Target, an HMA domain-containing protein from unclassified Actinomycetota (possibly a single domain of it): MDAVHIRTHGLEDDECAARVEMSICHLDGVASVIAVKSLDITSVLYFEDRVAPEDLLRAVRDAGFDAEIVRPEALAVAS

Starting binder, an antibody Fv: VH: QVQLVQSGAEVKKPGASVKVSCETSGYTSTGSSVSWVRQAPGHGLEWMGWIYTYDGDTNYAQKLQGRVTMTTDTSTSTAYMELRSLRSDDTAVYYCARGEGINQLLAYWGQGTLVTVSS VL: DIQMTQSPSSVSASVGDRVTITCRASQGVFILLAWFQHKPGKAPKLLIYAAHQLQSGVPSRFSGSGSGTDFTLTISSLQPEDFATYYCQQMDSETYTFGQGTRLEIK

Co-folded model of the target and the binder:
Amino acid sequence: MDAVHIRTHGLEDDECAARVEMSICHLDGVASVIAVKSLDITSVLYFEDRVAPEDLLRAVRDAGFDAEIVRPEALAVAS
Amino acid sequence: QVQLVQSGAEVKKPGASVKVSCETSGYTSTGSSVSWVRQAPGHGLEWMGWIYTYDGDTNYAQKLQGRVTMTTDTSTSTAYMELRSLRSDDTAVYYCARGEGINQLLAYWGQGTLVTVSS
Amino acid sequence: DIQMTQSPSSVSASVGDRVTITCRASQGVFILLAWFQHKPGKAPKLLIYAAHQLQSGVPSRFSGSGSGTDFTLTISSLQPEDFATYYCQQMDSETYTFGQGTRLEIK
Repeated sequence: MDAVHIRTHGLEDDECAARVEMSICHLDGVASVIAVKSLDITSVLYFEDRVAPEDLLRAVRDAGFDAEIVRPEALAVAS
Repeated sequence: QVQLVQSGAEVKKPGASVKVSCETSGYTSTGSSVSWVRQAPGHGLEWMGWIYTYDGDTNYAQKLQGRVTMTTDTSTSTAYMELRSLRSDDTAVYYCARGEGINQLLAYWGQGTLVTVSS
Repeated sequence: DIQMTQSPSSVSASVGDRVTITCRASQGVFILLAWFQHKPGKAPKLLIYAAHQLQSGVPSRFSGSGSGTDFTLTISSLQPEDFATYYCQQMDSETYTFGQGTRLEIK
């Protein structure tokens, strides 16, 4: 099991967060998903033998959000 | 609204086993997880493990490996935690907890089940 | 497992005071840190998730900050009902370890 953090542009309210979480929760191999409005970040725990980060990224984009995988160094500056 | 109701208090002797149940109502999501957390007298919260209700996959705290088994019964919306080879330091209040949908934030907690292990 | 160390172990403060509790992870956990309030005889209550996101129904006097290894919980104006033990929990690994707790006593 591994974690991936996805910059999710435009998480403006609870409906946006729920939409992202809903899109990801339908993927096989997702253990946990949290969309964080205040940081524009979606954090996912997943089983790496069942789902790939690219699939998670696609699910965020399918929910209607521009997205990219976050490098931890970049986010540490923002907090 | 989500409610978690746990089985009643238990008194056990060292070497026995205990199985605590946790029934969820008002919860409709598949693929959710249930965590088990305990607190011994005079100690802090200790995470024991979780079970993923979607496929029954489990992950246990390292110190409990080999002594704990977590299961689910989807037909009754009930999760179970069994702890074997009980010792006196297993005396604790045992909680089940879960999040909303698939997130593993422990937003909803059961009332707790006291398990006492004494000779 | 990731070790979570809280500081201080206990604190006494007066109503209206600003209180800060810290939590340090033995390795980076990004922002996947939660704060809980626990009162005797009750189940723990989730206050903060993702290091700084306030849980629904939690008063705005509670706030969280940090990322990586160092995190804080702040109560901006302490109320009598805030007497409790506070725990951090990391959620960035297969195991969801708690800190040892910080007991808040109100003078």

The site examined here centered on the target's strands, which carry Ala3, His5, Ala31 to Ile34, Val36, Ile41, Ser43 and Leu45. Around them lay helical residues (Glu21, Met22, Cys25, Lys37 to Leu39, Pro72, Leu75) and loop residues (Met1, His26, Asp28, Val30, Phe47, Arg50). Binder residues carry the prefix H: for the heavy chain or L: for the light chain and are numbered sequentially along each chain; target residues have no prefix.

None of these binders was made or assayed, and all structures and binding effects are computational predictions. The starting design could not be placed on the target with confidence.

## Variant 1: H:Leu105Tyr

The first replacement put a larger, aromatic side chain at H:Leu105 in CDR-H3. Without a reliable starting pose, the leucine had no assignable contacts. Predicted binding was reduced. The variant also lacked a dependable pose, so no contact explained the loss, and the starting design was retained.

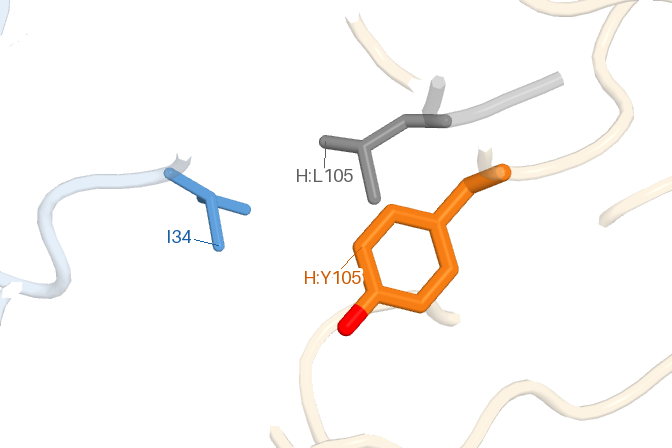
H:Leu105Tyr is shown near target Ile34, with the old side chain in gray, the new one in orange and target residues in blue. In every panel, a dashed line is a polar contact in that particular model; the text goes by what most predictions agree on, which may be fewer bonds.

## Variant 2: H:Tyr54Ile and L:Ser93Phe

This variant removed an aromatic ring from CDR-H2 and added one to CDR-L3. Neither original residue had known partners on the target. Together, the replacements left predicted binding essentially unchanged. The placement of the binder remained uncertain, revealing little about either position, and neither replacement was kept.

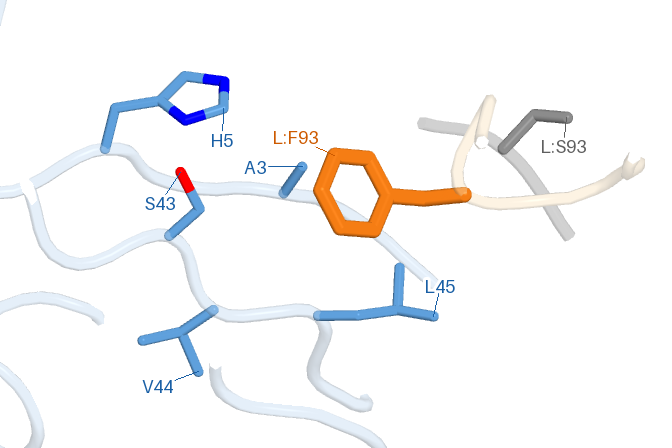
L:Ser93Phe is shown with target Ala3, His5, Ser43, Val44 and Leu45.

## Variant 3: H:Ile102Asn and L:Ile31His

Two isoleucines with no established contacts, in CDR-H3 and CDR-L1, were exchanged for polar residues. Predicted binding was improved, and this variant became the best design so far.

The binder now adopted a credible pose. H:Asn102 lay against the helical residues Glu21 and Cys25, while L:His31 rested on Leu39 and Ile41 and formed a hydrogen bond with Ser43. Histidine can offer both a flat packing surface and a polar nitrogen, which plausibly suited this mixed patch, and asparagine may have been a better neighbor than isoleucine for charged Glu21. Because the replacements came together, neither could be credited alone.

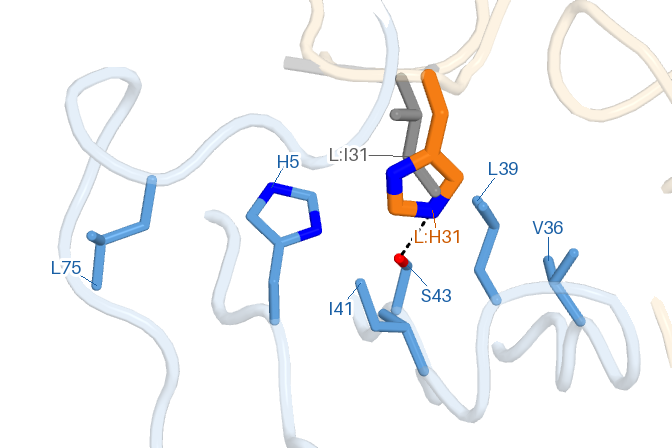
L:Ile31His is shown with target His5, Val36, Leu39, Ile41, Ser43 and Leu75.

## Variant 4: H:Trp50Leu

In the best design so far, H:Trp50 of CDR-H2 lay against Met1 and Ala31. Replacing it with leucine greatly reduced predicted binding, and the complex could no longer be modelled reliably. Although also hydrophobic, leucine probably could not cover the surface spanned by the broad indole ring. The tryptophan stayed.

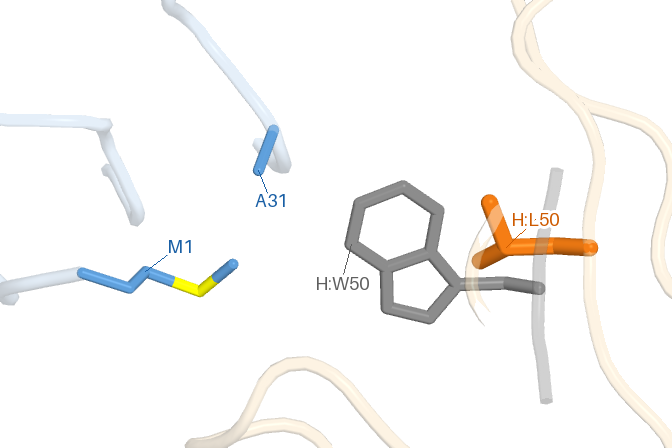
H:Trp50Leu is shown with target Met1 and Ala31.

## Variant 5: L:Gln53Tyr

L:Gln53 in CDR-L2, hydrogen-bonded to Ser38, was changed to tyrosine. The result was a large reduction in predicted binding, with no trustworthy pose. Tyrosine can form hydrogen bonds, but its rigid ring holds the hydroxyl farther out and may not have fitted where the flexible glutamine reached Ser38. The replacement was discarded.

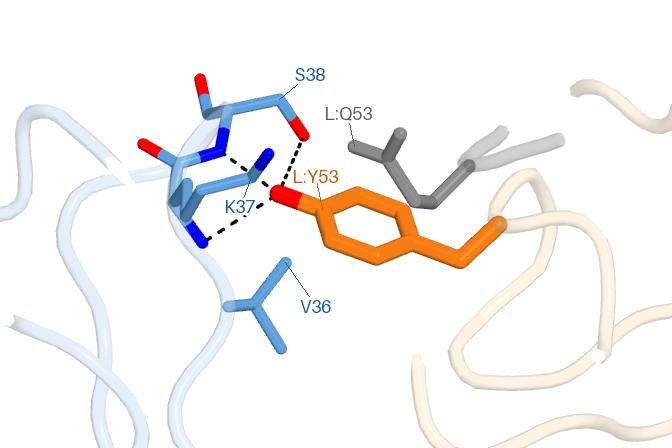
L:Gln53Tyr is shown with target Val36, Lys37 and Ser38.

## Variant 6: H:Asn103Asp

H:Asn103 in CDR-H3 touched both Glu21 and Ile34. Aspartate preserved its shape while adding a negative charge. Predicted binding was sharply reduced and the defined pose was lost, so asparagine was retained. A carboxylate here would probably have been repelled by Glu21 and poorly solvated beside the nonpolar Ile34.

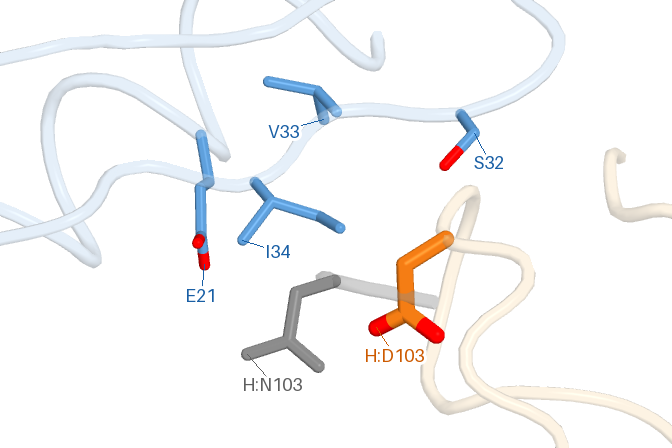
H:Asn103Asp is shown with target Glu21, Ser32, Val33 and Ile34.

## Variant 7: H:Asn102Val and L:Asp92Tyr

These replacements altered H:Asn102, which contacted Glu21 and Cys25, and L:Asp92 in CDR-L3, which formed a hydrogen bond with His5. The pair reduced predicted binding and was not carried forward.

H:Val102 kept the asparagine's partners and also reached Met22, whereas L:Tyr92 lay against Ala3 without bonding to His5. Elsewhere, L:His52 gained a hydrogen bond to Ser38, but H:Trp50 lost contact with Met1, and the salt bridge between H:Asp55 and Arg50 disappeared. The added packing apparently did not make up for the lost interactions, though the effects of the two replacements could not be separated.

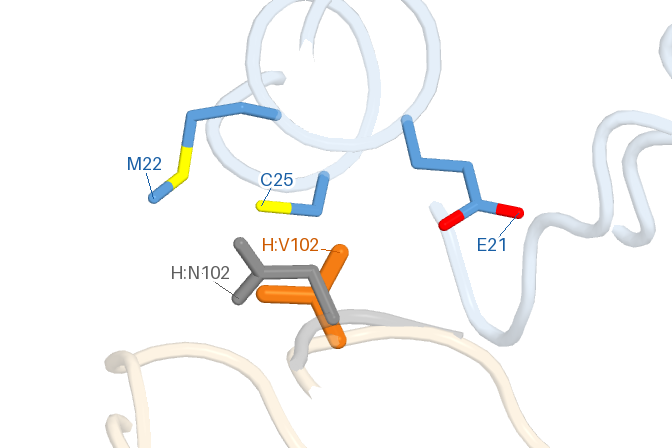
H:Asn102Val is shown with target Glu21, Met22 and Cys25.

## Variant 8: L:Gly28Lys and L:Asp92Val

L:Gly28 in CDR-L1, which made no persistent target contact, became lysine, and L:Asp92, the partner of His5, became valine. Predicted binding was strongly reduced, no reliable pose emerged, and both replacements were dropped. Valine's side chain cannot form a hydrogen bond with His5, which offered one explanation. Adding a long, charged side chain in place of a flexible glycine could also have disturbed CDR-L1.

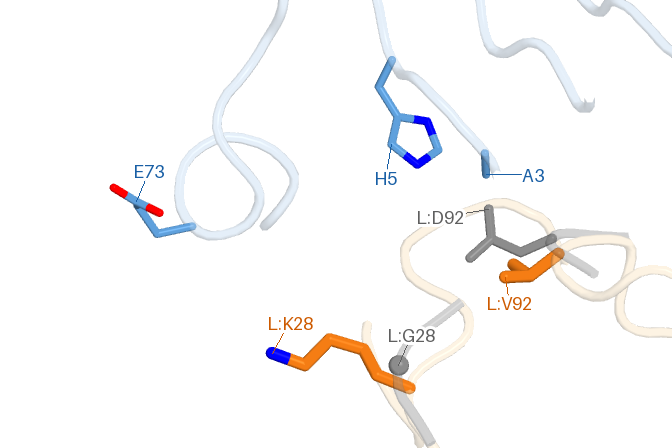
L:Asp92Val and L:Gly28Lys are shown with target Ala3, His5 and Glu73.

## Variant 9: L:Asp92Glu

The acidic side chain that bonded to His5, L:Asp92, was lengthened by one methylene group. This improved predicted binding, and the variant became the best design so far. L:Glu92 made the same hydrogen bond, so the gain did not come from a new partner. The longer, more flexible side chain may have reached His5 with better geometry. Of the replacements tried at this position, only glutamate preserved the carboxylate.

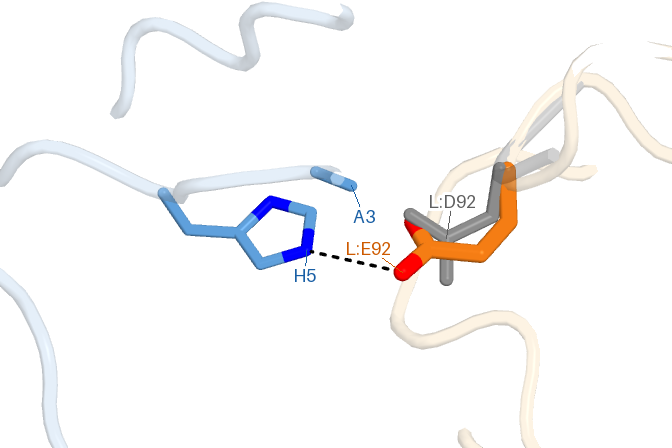
L:Asp92Glu is shown with target Ala3 and His5.

## Variant 10: H:Asn103Ser and H:Gln104Leu

Adjacent amide residues in CDR-H3 were replaced: H:Asn103, which lay against Glu21 and Ile34, and H:Gln104, which lay against Ser32. A large reduction in predicted binding followed, and the variant could not be positioned with confidence. Serine may have been too short to fill the asparagine's place, and leucine lacked a polar group to present near Ser32. Either could have been responsible, and neither was adopted.

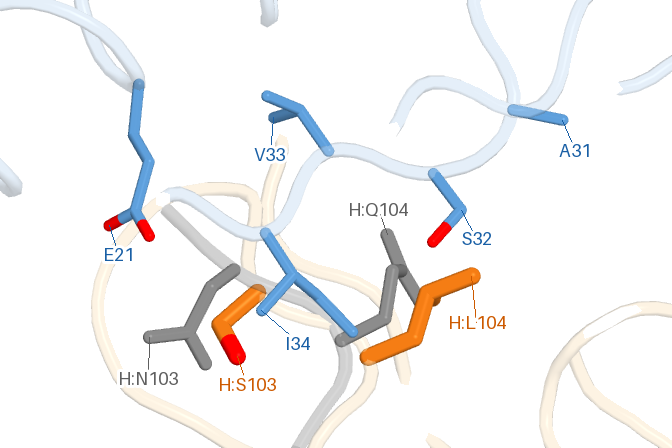
H:Gln104Leu and H:Asn103Ser are shown laid onto the earlier design's pose, with target Glu21, Ala31, Ser32, Val33 and Ile34.

## Variant 11: H:Asn103Ser and L:Leu32Met

Serine was again substituted for H:Asn103, the neighbor of Glu21 and Ile34, this time alongside methionine at L:Leu32, a CDR-L1 residue that contacted His5 and Ser43. Predicted binding was reduced, and the best design so far stood.

L:Met32 kept the leucine's partners. H:Ser103, however, only grazed Val33 and Ile34 and no longer reached Glu21, while L:Met91 lost its contact with Ile34. The looser packing around Ile34 suggested that the small serine was at fault, although this variant alone could not establish that.

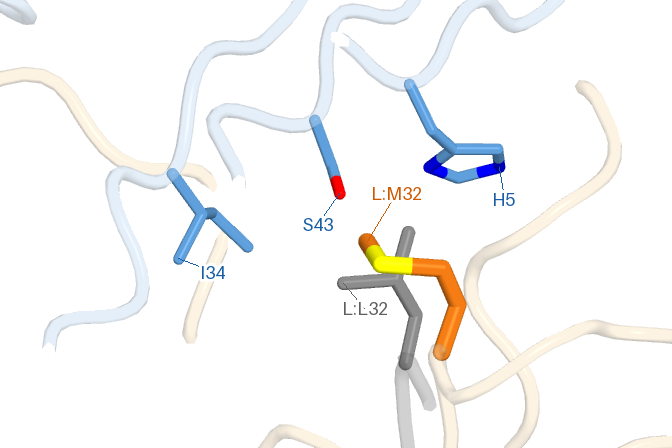
L:Leu32Met is shown with target His5, Ile34 and Ser43.

## Variant 12: H:Tyr52Phe

H:Tyr52 in CDR-H2 formed a hydrogen bond with the backbone of Cys25 and rested on Ala31. Removing its hydroxyl by replacement with phenylalanine reduced predicted binding. H:Phe52 touched Val30 instead, and both earlier interactions were gone. The hydroxyl had probably anchored the ring as well as supplying a bond, and the tyrosine was kept.

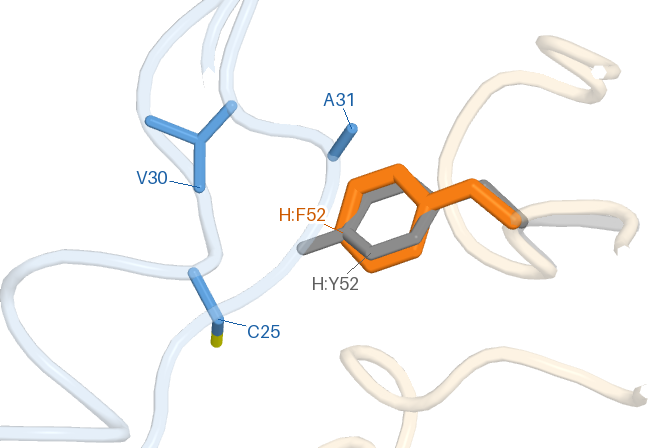
H:Tyr52Phe is shown with target Cys25, Val30 and Ala31.

## Variant 13: H:Gln104Leu

H:Gln104, in contact with Ser32, was next changed to leucine on its own. Predicted binding was again greatly reduced, with no dependable pose, and the replacement was rejected. It was therefore sufficient by itself to cause a large loss like that of variant 10. The strand around Ser32 likely favored a polar amide over a branched hydrocarbon.

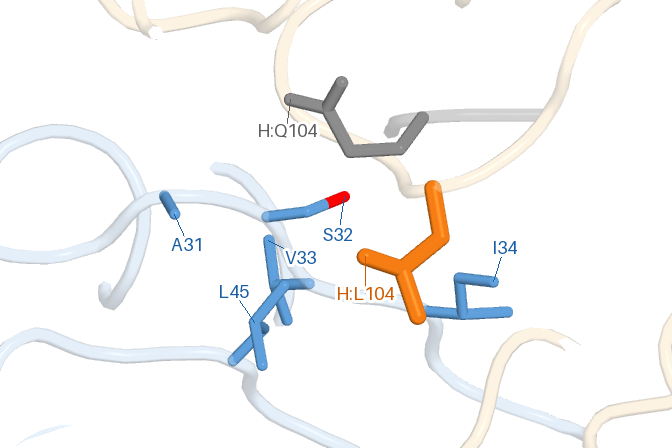
H:Gln104Leu is shown with target Ala31, Ser32, Val33, Ile34 and Leu45.

## Variant 14: L:Leu32Met

L:Leu32, which lay against His5 and Ser43, was changed to methionine with H:Asn103 left intact. Predicted binding was improved, making this the best design so far. L:Met32 touched the same residues, so the contacts alone did not explain the gain; its unbranched, flexible side chain may have fitted them more closely. The result also pointed to H:Asn103Ser as the source of the loss in variant 11.

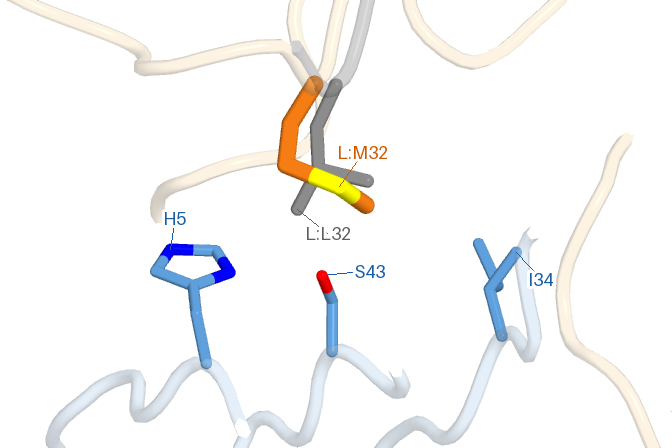
L:Leu32Met is shown with target His5, Ile34 and Ser43.

## Variant 15: L:Gln53Glu

L:Gln53, the hydrogen-bonding partner of Ser38, was replaced with glutamate, which is similar in shape but charged. Predicted binding was about unchanged, and glutamine was retained. L:Glu53 preserved the bond to Ser38. Taken with the tyrosine result, this suggested that the size and reach of the polar side chain mattered more here than its charge.

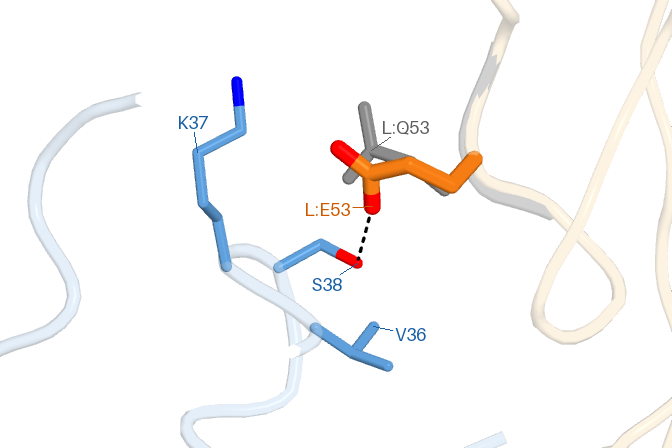
L:Gln53Glu is shown with target Val36, Lys37 and Ser38.

## Final design

The best design overall was variant 14: VH: QVQLVQSGAEVKKPGASVKVSCETSGYTSTGSSVSWVRQAPGHGLEWMGWIYTYDGDTNYAQKLQGRVTMTTDTSTSTAYMELRSLRSDDTAVYYCARGEGNNQLLAYWGQGTLVTVSS VL: DIQMTQSPSSVSASVGDRVTITCRASQGVFHMLAWFQHKPGKAPKLLIYAAHQLQSGVPSRFSGSGSGTDFTLTISSLQPEDFATYYCQQMESETYTFGQGTRLEIK

It carried H:Ile102Asn, L:Ile31His, L:Leu32Met and L:Asp92Glu. Its predicted binding was greatly improved over the start, although the modelled interface was only moderately confident.

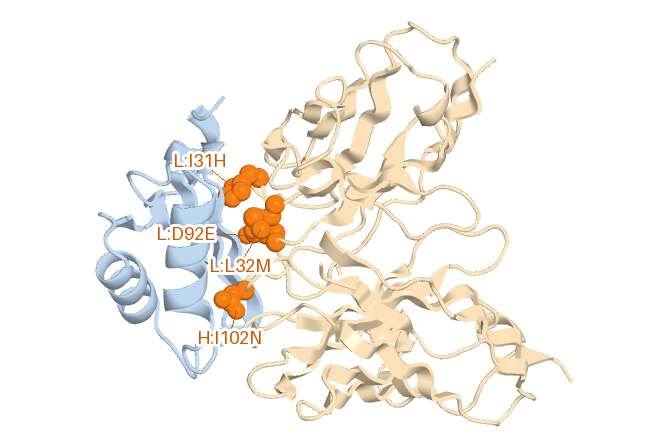
The whole final complex is shown with the target in pale blue, the binder in pale orange and the side chains that differ from the start as orange spheres.

## What the predictions favor against this target

On the heavy chain, the predictions favored neutral amides in CDR-H3. H:Asn103 sat between Glu21 and Ile34, and H:Gln104 lay against Ser32 and, in the final model, bonded to the Val33 backbone. H:Asn102 contacted Glu21, Met22 and Cys25, although its contribution was never isolated. CDR-H2 was best served by the broad ring of H:Trp50 over Met1 and Ala31, and by the hydroxyl of H:Tyr52 at the Cys25 backbone.

On the light chain, they favored a flexible hydrophobic residue, L:Met32, against His5 and Ser43, and a long acidic one, L:Glu92, bonded to His5. L:His31, introduced together with H:Asn102, combined packing with a hydrogen bond to Ser43. Either glutamine or glutamate at L:53 suited Ser38.

Other modelled contacts included H:Leu105, L:Tyr49 and L:Met91 around Ile34, and salt bridges from H:Asp55 and H:Asp57 to Arg50, with H:Asp55 also close to the like-charged Asp28. Their individual importance was not established.

The predictions disfavored a negative charge or a shorter side chain at H:103, leucine at H:50 or H:104, loss of the H:52 hydroxyl, and a bulky ring at L:53. Removing the acid at L:92 was also unfavorable, though it was tried only in paired replacements. Once a pose was established, the predicted gains came from conservative replacements that kept the existing partners.